The target was a CRM domain-containing protein from Bacillota, possibly a single domain of it: MTTKQRAYLKGLAMNIDPIYQIGKSAITPELTQGIAEALEARELIKINVLKNCTEDINELAKIIAERTRSEVVQVIGRKIVLYKESKDKKKIFLPGEEKIKDKA

The starting design was a 93-residue minibinder: SSRLYRRFVELLFSEGGERELRRFLESAYREVEEVRRRAGGRFEREFEKASEFLETLIEMLAEDIEKLRFFPEGNRPLVEEYFDMIERLLAMR

A model of the two together, with the target as the first chain:
């Protein structure tokens, strides 16, 4: 993901409310599955890390992205922003990407 | 539009304005956090959004000012709304 594409996604994410909370149990298989499903449906999501979670937020972001095969767009405050392109339900078109679909 | 938004755009597109833009954004961030501290928990959602917005702009500027110039063109109404909110929050000092 390019710096321009990341900046575009950061702009989109500003108006998104968190849809998942990470608490003291940190990352569970149930949470990972829910995040993967949300990424498929929305492509761009925001996660809130509750204060009772003592894990390093940057490390949490890396682990979640690895397990869901997504990209970390931003870690800011106690929030993690993830992106994953949907092959079947693509809704977000990043700068420099859109030309192939316009020709079909 | 707010005075803060107009100043932001002016600095963003001025020749050699990157250093002054960094100072402007960092000053705005510090002022928001100072007013937030004195607010004692009031308007916490707005302060959190304002701080995250300014921190995001500062990060983008540190990476490359050209990426920040793209940002306002694609997100002008949103950026304008955030600076309007920040101006209102700072009026509480």
């Amino acid at each position: 993901m390019t710096t321009k594409q990341r900046a575009y996604l950061k702009g989109l994410a500003m108006n998104i409310d968190p849809i998942y909370q990470i608490g003291k149990s940190a990352i569970t298989p149930e949470l990972t599955q829910g995040i993967a499903e949300a990424l498929e449906a929305r492509e761009l999501i925001k996660i809130n890390v509750l204060k009772n979670c003592t894990e390093d937020i940057n490390e949490l972001a890396k682990i979640i992205a690895e397990r869901t095969r997504s990209e970390v767009v931003q870690v800011i405050g106690r929030k993690i922003v993830l992106y994953k392109e949907s092959k079947d339900k693509k809704k977000i078109f990043l700068p420099g990407e859109e030309k192939i679909k316009d020709k079909a | 539009s707010s005075r803060l938004y107009r100043r932001f755009v002016e600095l963003l597109f001025s020749e050699g304005g990157e250093r002054e833009l960094r100072r402007f954004l960092e000053s705005a961030y510090r002022e928001v956090e100072e007013v937030r501290r004195r607010a004692g928990g009031r308007f916490e959602r707005e302060f959190e959004k304002a701080s995250e917005f300014l921190e995001t702009l500062i990060e983008m500027l540190a990476e490359d000012i050209e990426k920040l110039r793209f940002f306002p063109e694609g997100n002008r109404p949103l950026v304008e709304e955030y600076f309007d909110m920040i101006e209102r929050l700072l009026a509480m000092r």

The binder's third and fourth helices lay against a target helix bearing Ala7, Lys10, Gly11 and Met14, and against strand residues Gln74, Ile76 and Lys79. The site thus offered nonpolar surface together with positive charges. All structures and binding outcomes described here were computed, and none was measured in a laboratory.

The first step changed binder Glu48 to Lys and Asn75 to Arg. Glu48 had formed a salt bridge with target Lys79, and Asn75 had rested against target Gly11. Predicted affinity was lower, and the variant had no reliable placement. Repulsion between Lys48 and the target lysine may have contributed.

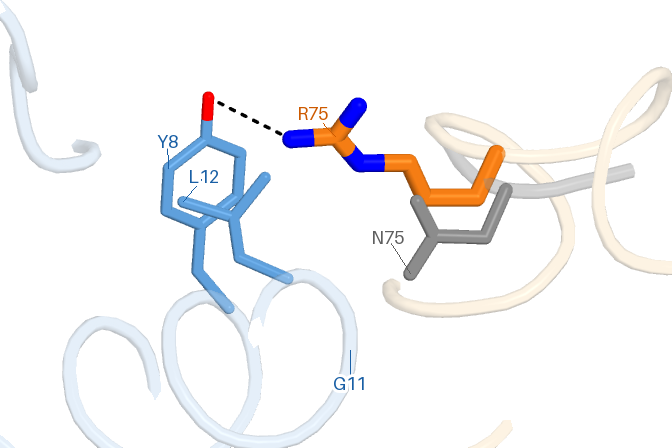
Asn75 to Arg beside target Tyr8, Gly11 and Leu12, with the old side chain gray, the new one orange and target residues blue. These views use one predicted model apiece and draw its polar contacts as dashes; the text follows the consensus of the predictions, so the two can differ.

Again from the starting design, Glu55 to Lys and Leu78 to Gln altered residues touching target Ile76 and Met14, respectively. The pair was predicted to be harmful. No dependable complex emerged, but neither polar replacement seemed suited to a hydrophobic partner.

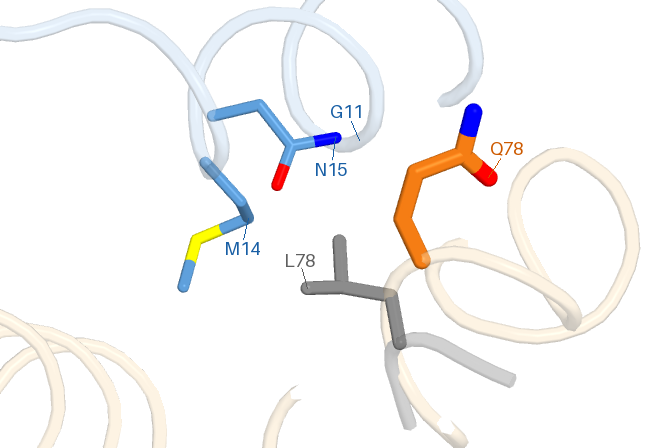
Leu78 to Gln near target Gly11, Met14 and Asn15.

Glu52 to Arg came with Thr56 to Tyr. Glu52 had paired with target Lys79, while Thr56 had touched target Met14 and hydrogen-bonded to target Gln74. By the model, this variant was less likely to bind. Its position was uncertain, leaving charge reversal and crowding by the ring as possible causes.

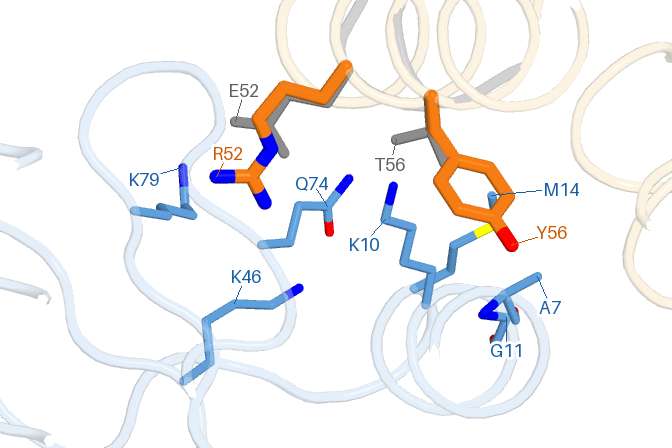
Thr56 to Tyr and Glu52 to Arg, overlaid near target Met14, Gln74 and Lys79.

Arg45 to His and Glu55 to Met replaced a salt-bridge partner of target Asp17 and a neighbor of target Ile76. The modelled interface improved, and this became the working design. His45 only grazed Asp17, while Met55 lay against Ile76, plausibly a better match than a carboxylate. Binder Lys49 gained hydrogen bonds to the backbone of target Met14 and Ile16, though it neared target Lys46, and binder Glu63 lost its bridge to target Lys10.

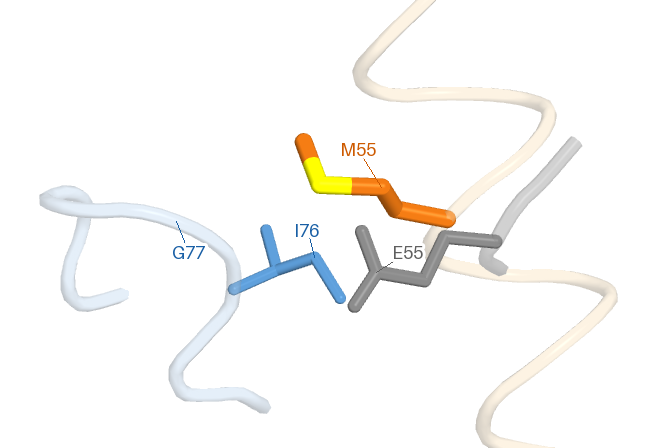
Glu55 to Met beside target Ile76 and Gly77.

On this background came Glu52 to Lys and Phe71 to Tyr. Glu52 had by now touched target Met14 and paired with target Lys46, and Phe71 had covered target Lys10 and Gly11. Predicted affinity was much lower, with no trustworthy geometry. Opposing like charges or burying a hydroxyl could each have been costly.

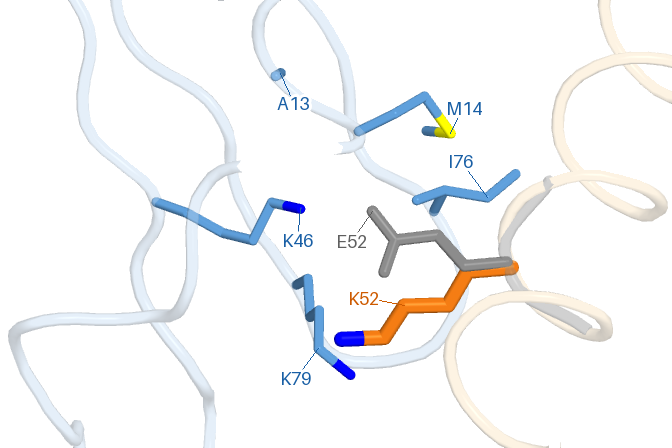
Glu52 to Lys, overlaid near target Met14, Lys46 and Lys79.

Met60 to Arg and Phe71 to Asp changed two residues that lay against target Lys10, the ring also reaching target Gly11. The combination was predicted to be very harmful. New contacts could not be assigned, but charged groups probably substituted poorly for nonpolar packing.

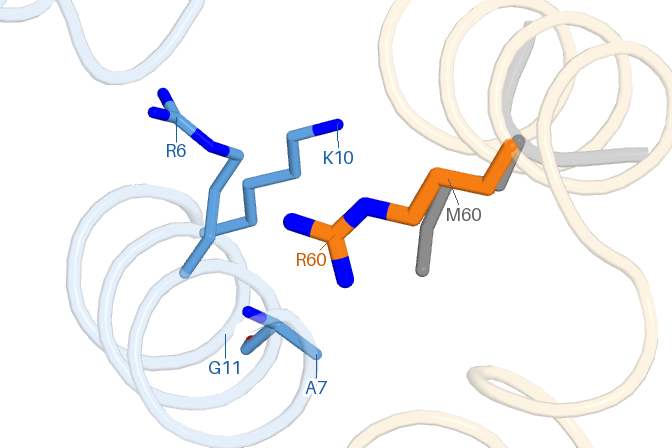
Met60 to Arg, overlaid near target Arg6, Ala7 and Lys10.

The next step combined Glu48 to His, at the bridge to target Lys79, with Leu78 to Ile, over target Gly11 and Met14. The model judged binding less likely and settled on no clear arrangement. Losing the acid, or moving the aliphatic branch nearer the backbone, may have been responsible.

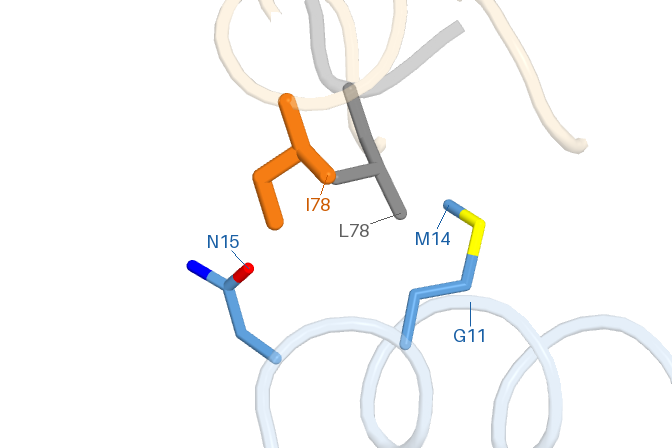
Leu78 to Ile beside target Gly11, Met14 and Asn15.

Gly74 to Lys accompanied Asn75 to Phe. Gly74 had lacked a lasting contact, and Asn75 had hydrogen-bonded to the backbone of target Ala7. Predicted affinity was higher, and both mutations were kept. Lys74 leaned on target Tyr8, Phe75 spread across target Tyr8, Gly11 and Leu12, and binder Glu63 regained its salt bridge. Glycine leaves an opening on a helix surface, which the flat ring probably filled well.

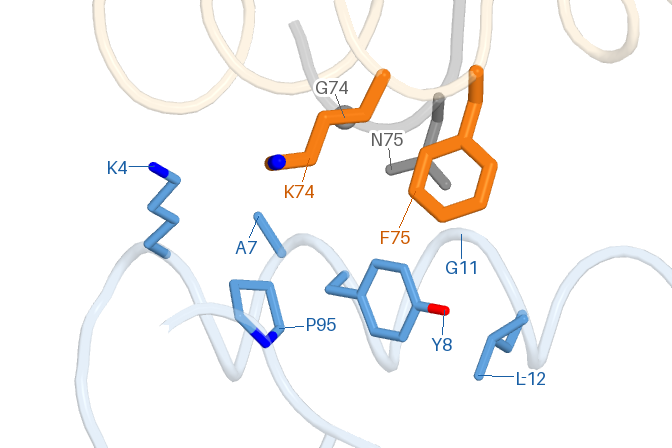
Asn75 to Phe and Gly74 to Lys near target Ala7, Tyr8, Gly11 and Leu12.

His45 to Arg and Phe75 to Leu then altered the faint contact with target Asp17 and the ring over target Gly11. The variant was far less likely to bind, by the model, and could not be placed securely. Leucine may have covered the patch too sparsely, although the arginine's effect could not be separated.

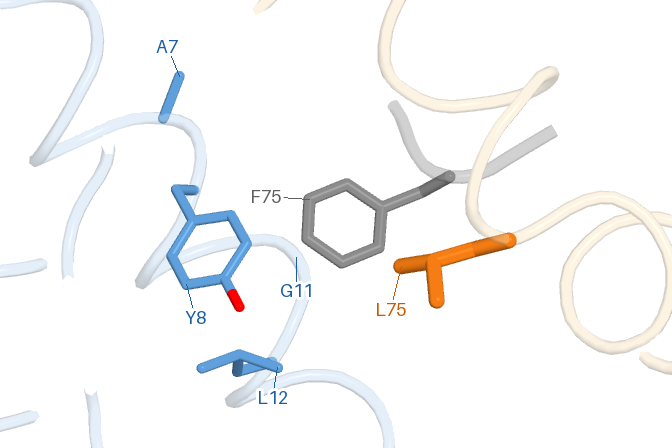
Phe75 to Leu beside target Tyr8, Gly11 and Leu12.

Lys49 to Arg and Glu63 to Gln involved residues then bridging to target Asp17 and Lys10, respectively. Together they were predicted to be harmful. The bound structure remained unresolved, but glutamine cannot form an ion pair, and arginine may have fitted differently despite keeping the charge.

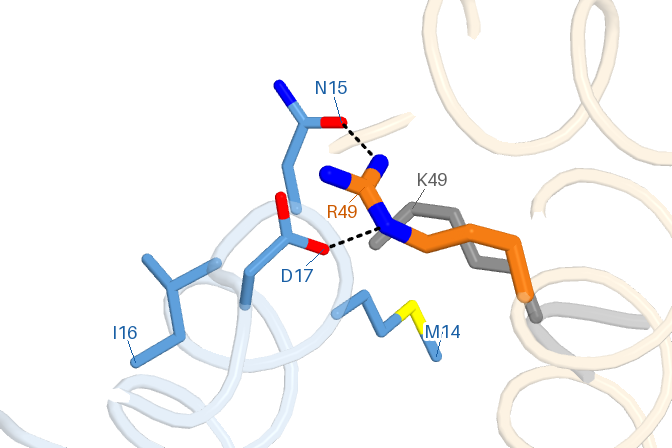
Lys49 to Arg near target Met14, Ile16 and Asp17.

Met60 to Val was paired with Lys67 to Ile. Met60 had only brushed target Ala7 and Lys10, and Lys67 had touched target Thr3. The modelled interface improved greatly, giving a new working design. Val60 sat against target Ala7, Ile67 met target Thr3 and Lys4, and binder Glu52 switched its bridge from target Lys46 to Lys79. Compact nonpolar packing and the removal of a positive charge near Lys4 were both plausible reasons.

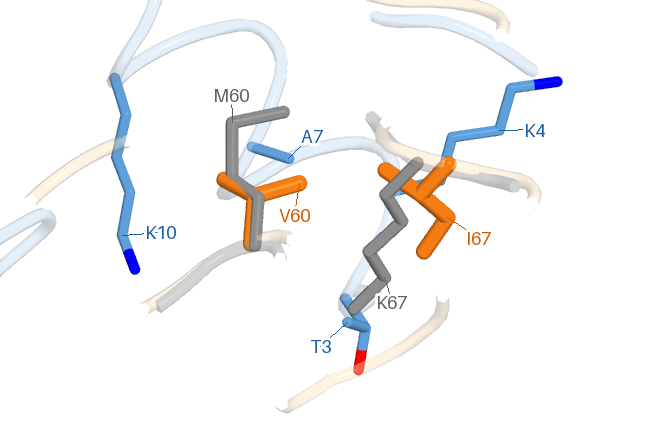
Lys67 to Ile and Met60 to Val, overlaid near target Thr3, Lys4, Ala7 and Lys10.

Arg22 to Lys, in the second helix, and Ser51 to Leu, in the third, changed residues without persistent target contacts. Predicted affinity fell sharply. Neither replacement engaged the target, and binder Ile67 lost touch with target Lys4. The contacts did not explain so large an effect.

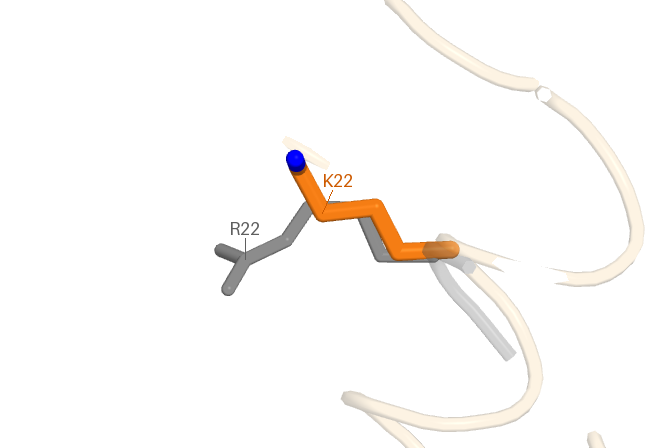
Arg22 to Lys, with no target residue near enough to draw.

His45 to Lys and Ala62 to Glu also concerned positions with no regular target partner in the working design. This step was predicted to be harmful. Both stayed unengaged, and binder Ile67 added a contact with target Ala7, leaving the cause unclear.

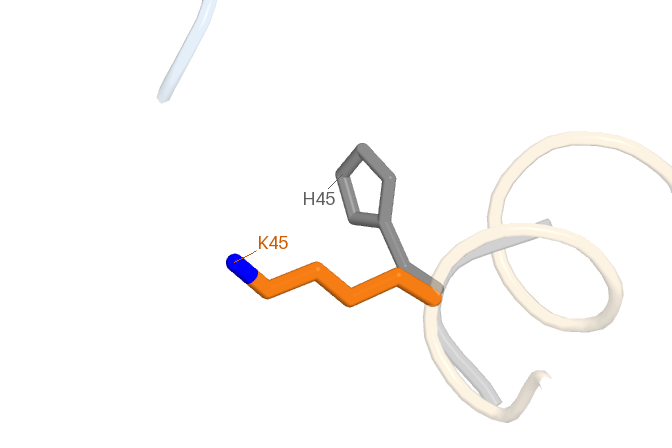
His45 to Lys, with no target residue within drawing range.

Glu48 to Lys was tried with Leu78 to Tyr. The acid had paired with target Lys79, and the leucine had contacted target Met14 and Asn15. The modelled interface deteriorated markedly. Lys48 found no stable partner, and Tyr78 retained only Asn15, suggesting that both charge pairing and hydrophobic packing had suffered.

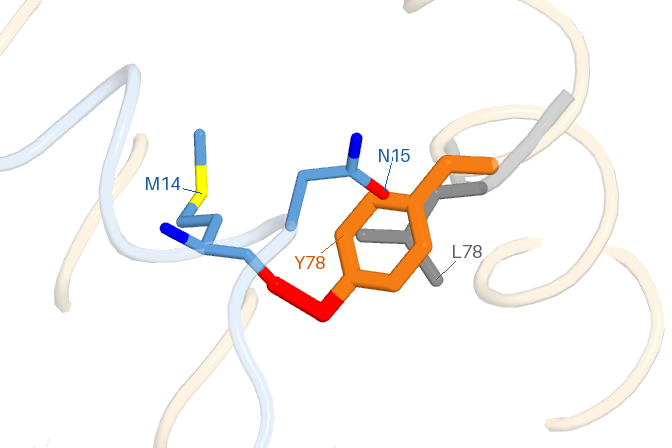
Leu78 to Tyr, overlaid beside target Met14 and Asn15.

Phe71 to Leu and Lys74 to Trp replaced the ring on target Gly11 and Met14 and the lysine on target Tyr8. By the model, binding became much less likely. Leu71 now met Tyr8 and Trp74 met target Leu12, while binder Phe75 lost both those partners. The redistributed bulk apparently disturbed the seating of the fourth helix.

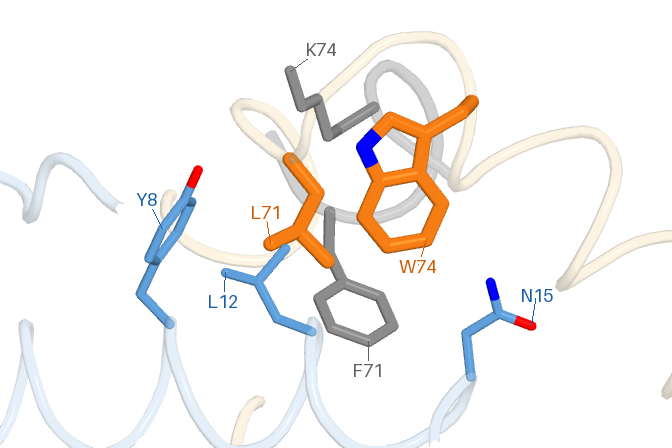
Phe71 to Leu and Lys74 to Trp, overlaid near target Tyr8, Leu12 and Asn15.

Glu63 to Lys came with Lys74 to Gln. Glu63 had touched target Thr3 and bridged to target Lys10, and Lys74 had lain along target Tyr8. Predicted affinity was far lower. Lys63 kept the Thr3 contact without the bridge, and the new glutamine merely skimmed target Tyr8 and Leu12. Charge reversal and looser packing probably shared the cost.

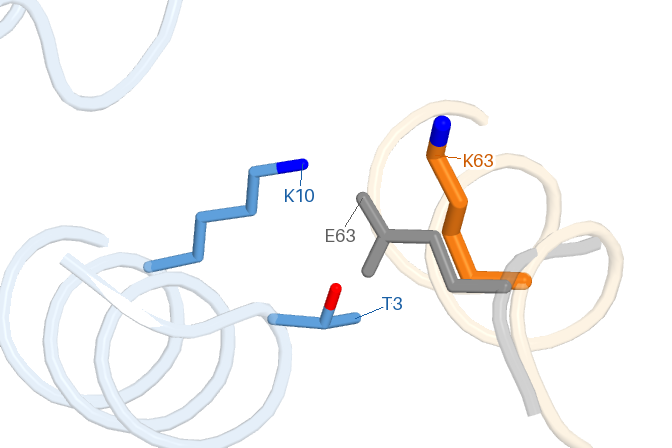
Glu63 to Lys beside target Thr3 and Lys10.

Glu52 to Asp and Phe75 to Gln changed the acid against target Ile76 and Lys79 and the ring across target Tyr8, Gly11 and Leu12. The modelled interface deteriorated severely. Asp52 preserved the salt bridge and the Ile76 contact, but Gln75 made only glancing contacts, and binder Tyr82 lost its hydrogen bond to the backbone of target Met14. This pointed toward the missing ring, without isolating it.

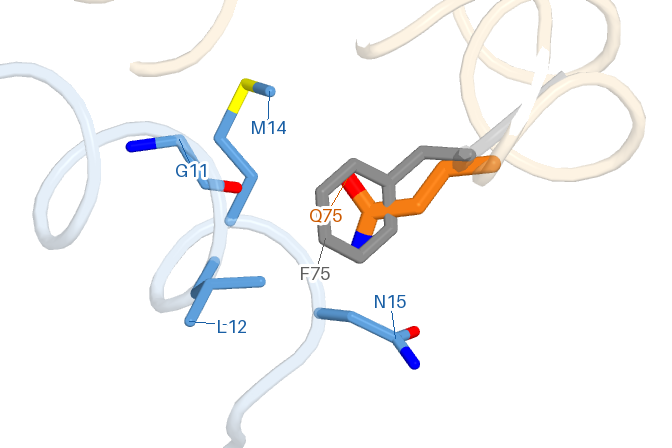
Phe75 to Gln, overlaid near target Gly11, Leu12, Met14 and Asn15.

The best design carried Arg45 to His, Glu55 to Met, Met60 to Val, Lys67 to Ile, Gly74 to Lys and Asn75 to Phe. It had a confidently modelled interface and much higher predicted affinity than the start: SSRLYRRFVELLFSEGGERELRRFLESAYREVEEVRRRAGGRFEHEFEKASEFLMTLIEVLAEDIEILRFFPEKFRPLVEEYFDMIERLLAMR

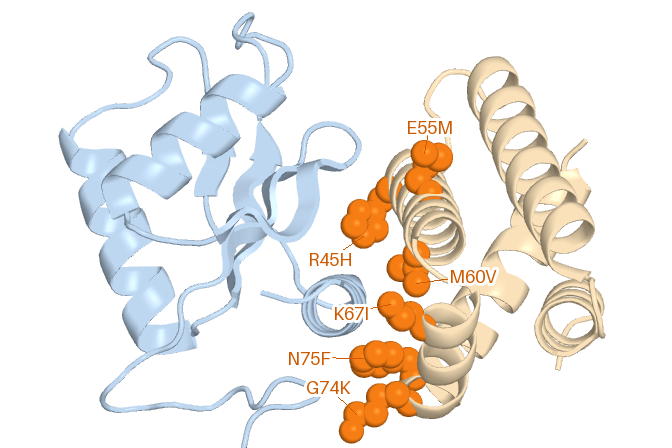
The whole final complex, with the target pale blue, the binder pale orange and the side chains differing from the start as orange spheres.

For this target, the predictions favored a close-fitting nonpolar face bordered by acids. Binder Phe71 and Phe75 covered the surface around target Gly11, with Lys74 alongside target Tyr8. Binder Phe53 and Leu78 met target Met14, whose backbone hydrogen-bonded to binder Tyr82. Nonpolar Met55, Val60 and Ile67 suited the target at Ile76, at Ala7, and at Thr3 and Lys4, respectively. Binder Glu48 and Glu52 paired with target Lys79, Glu59 and Glu63 paired with target Lys10, and Thr56 and Glu59 hydrogen-bonded to target Gln74.

Because mutations came in pairs, each preference remained an inference. Within that limit, the predictions favored keeping the acids that faced target lysines, phenylalanine at binder positions 71 and 75, and leucine at 78. They disfavored neutralizing or reversing those acids, placing positive charges at 45, 55 or 60, and treating positions outside the interface as free to change.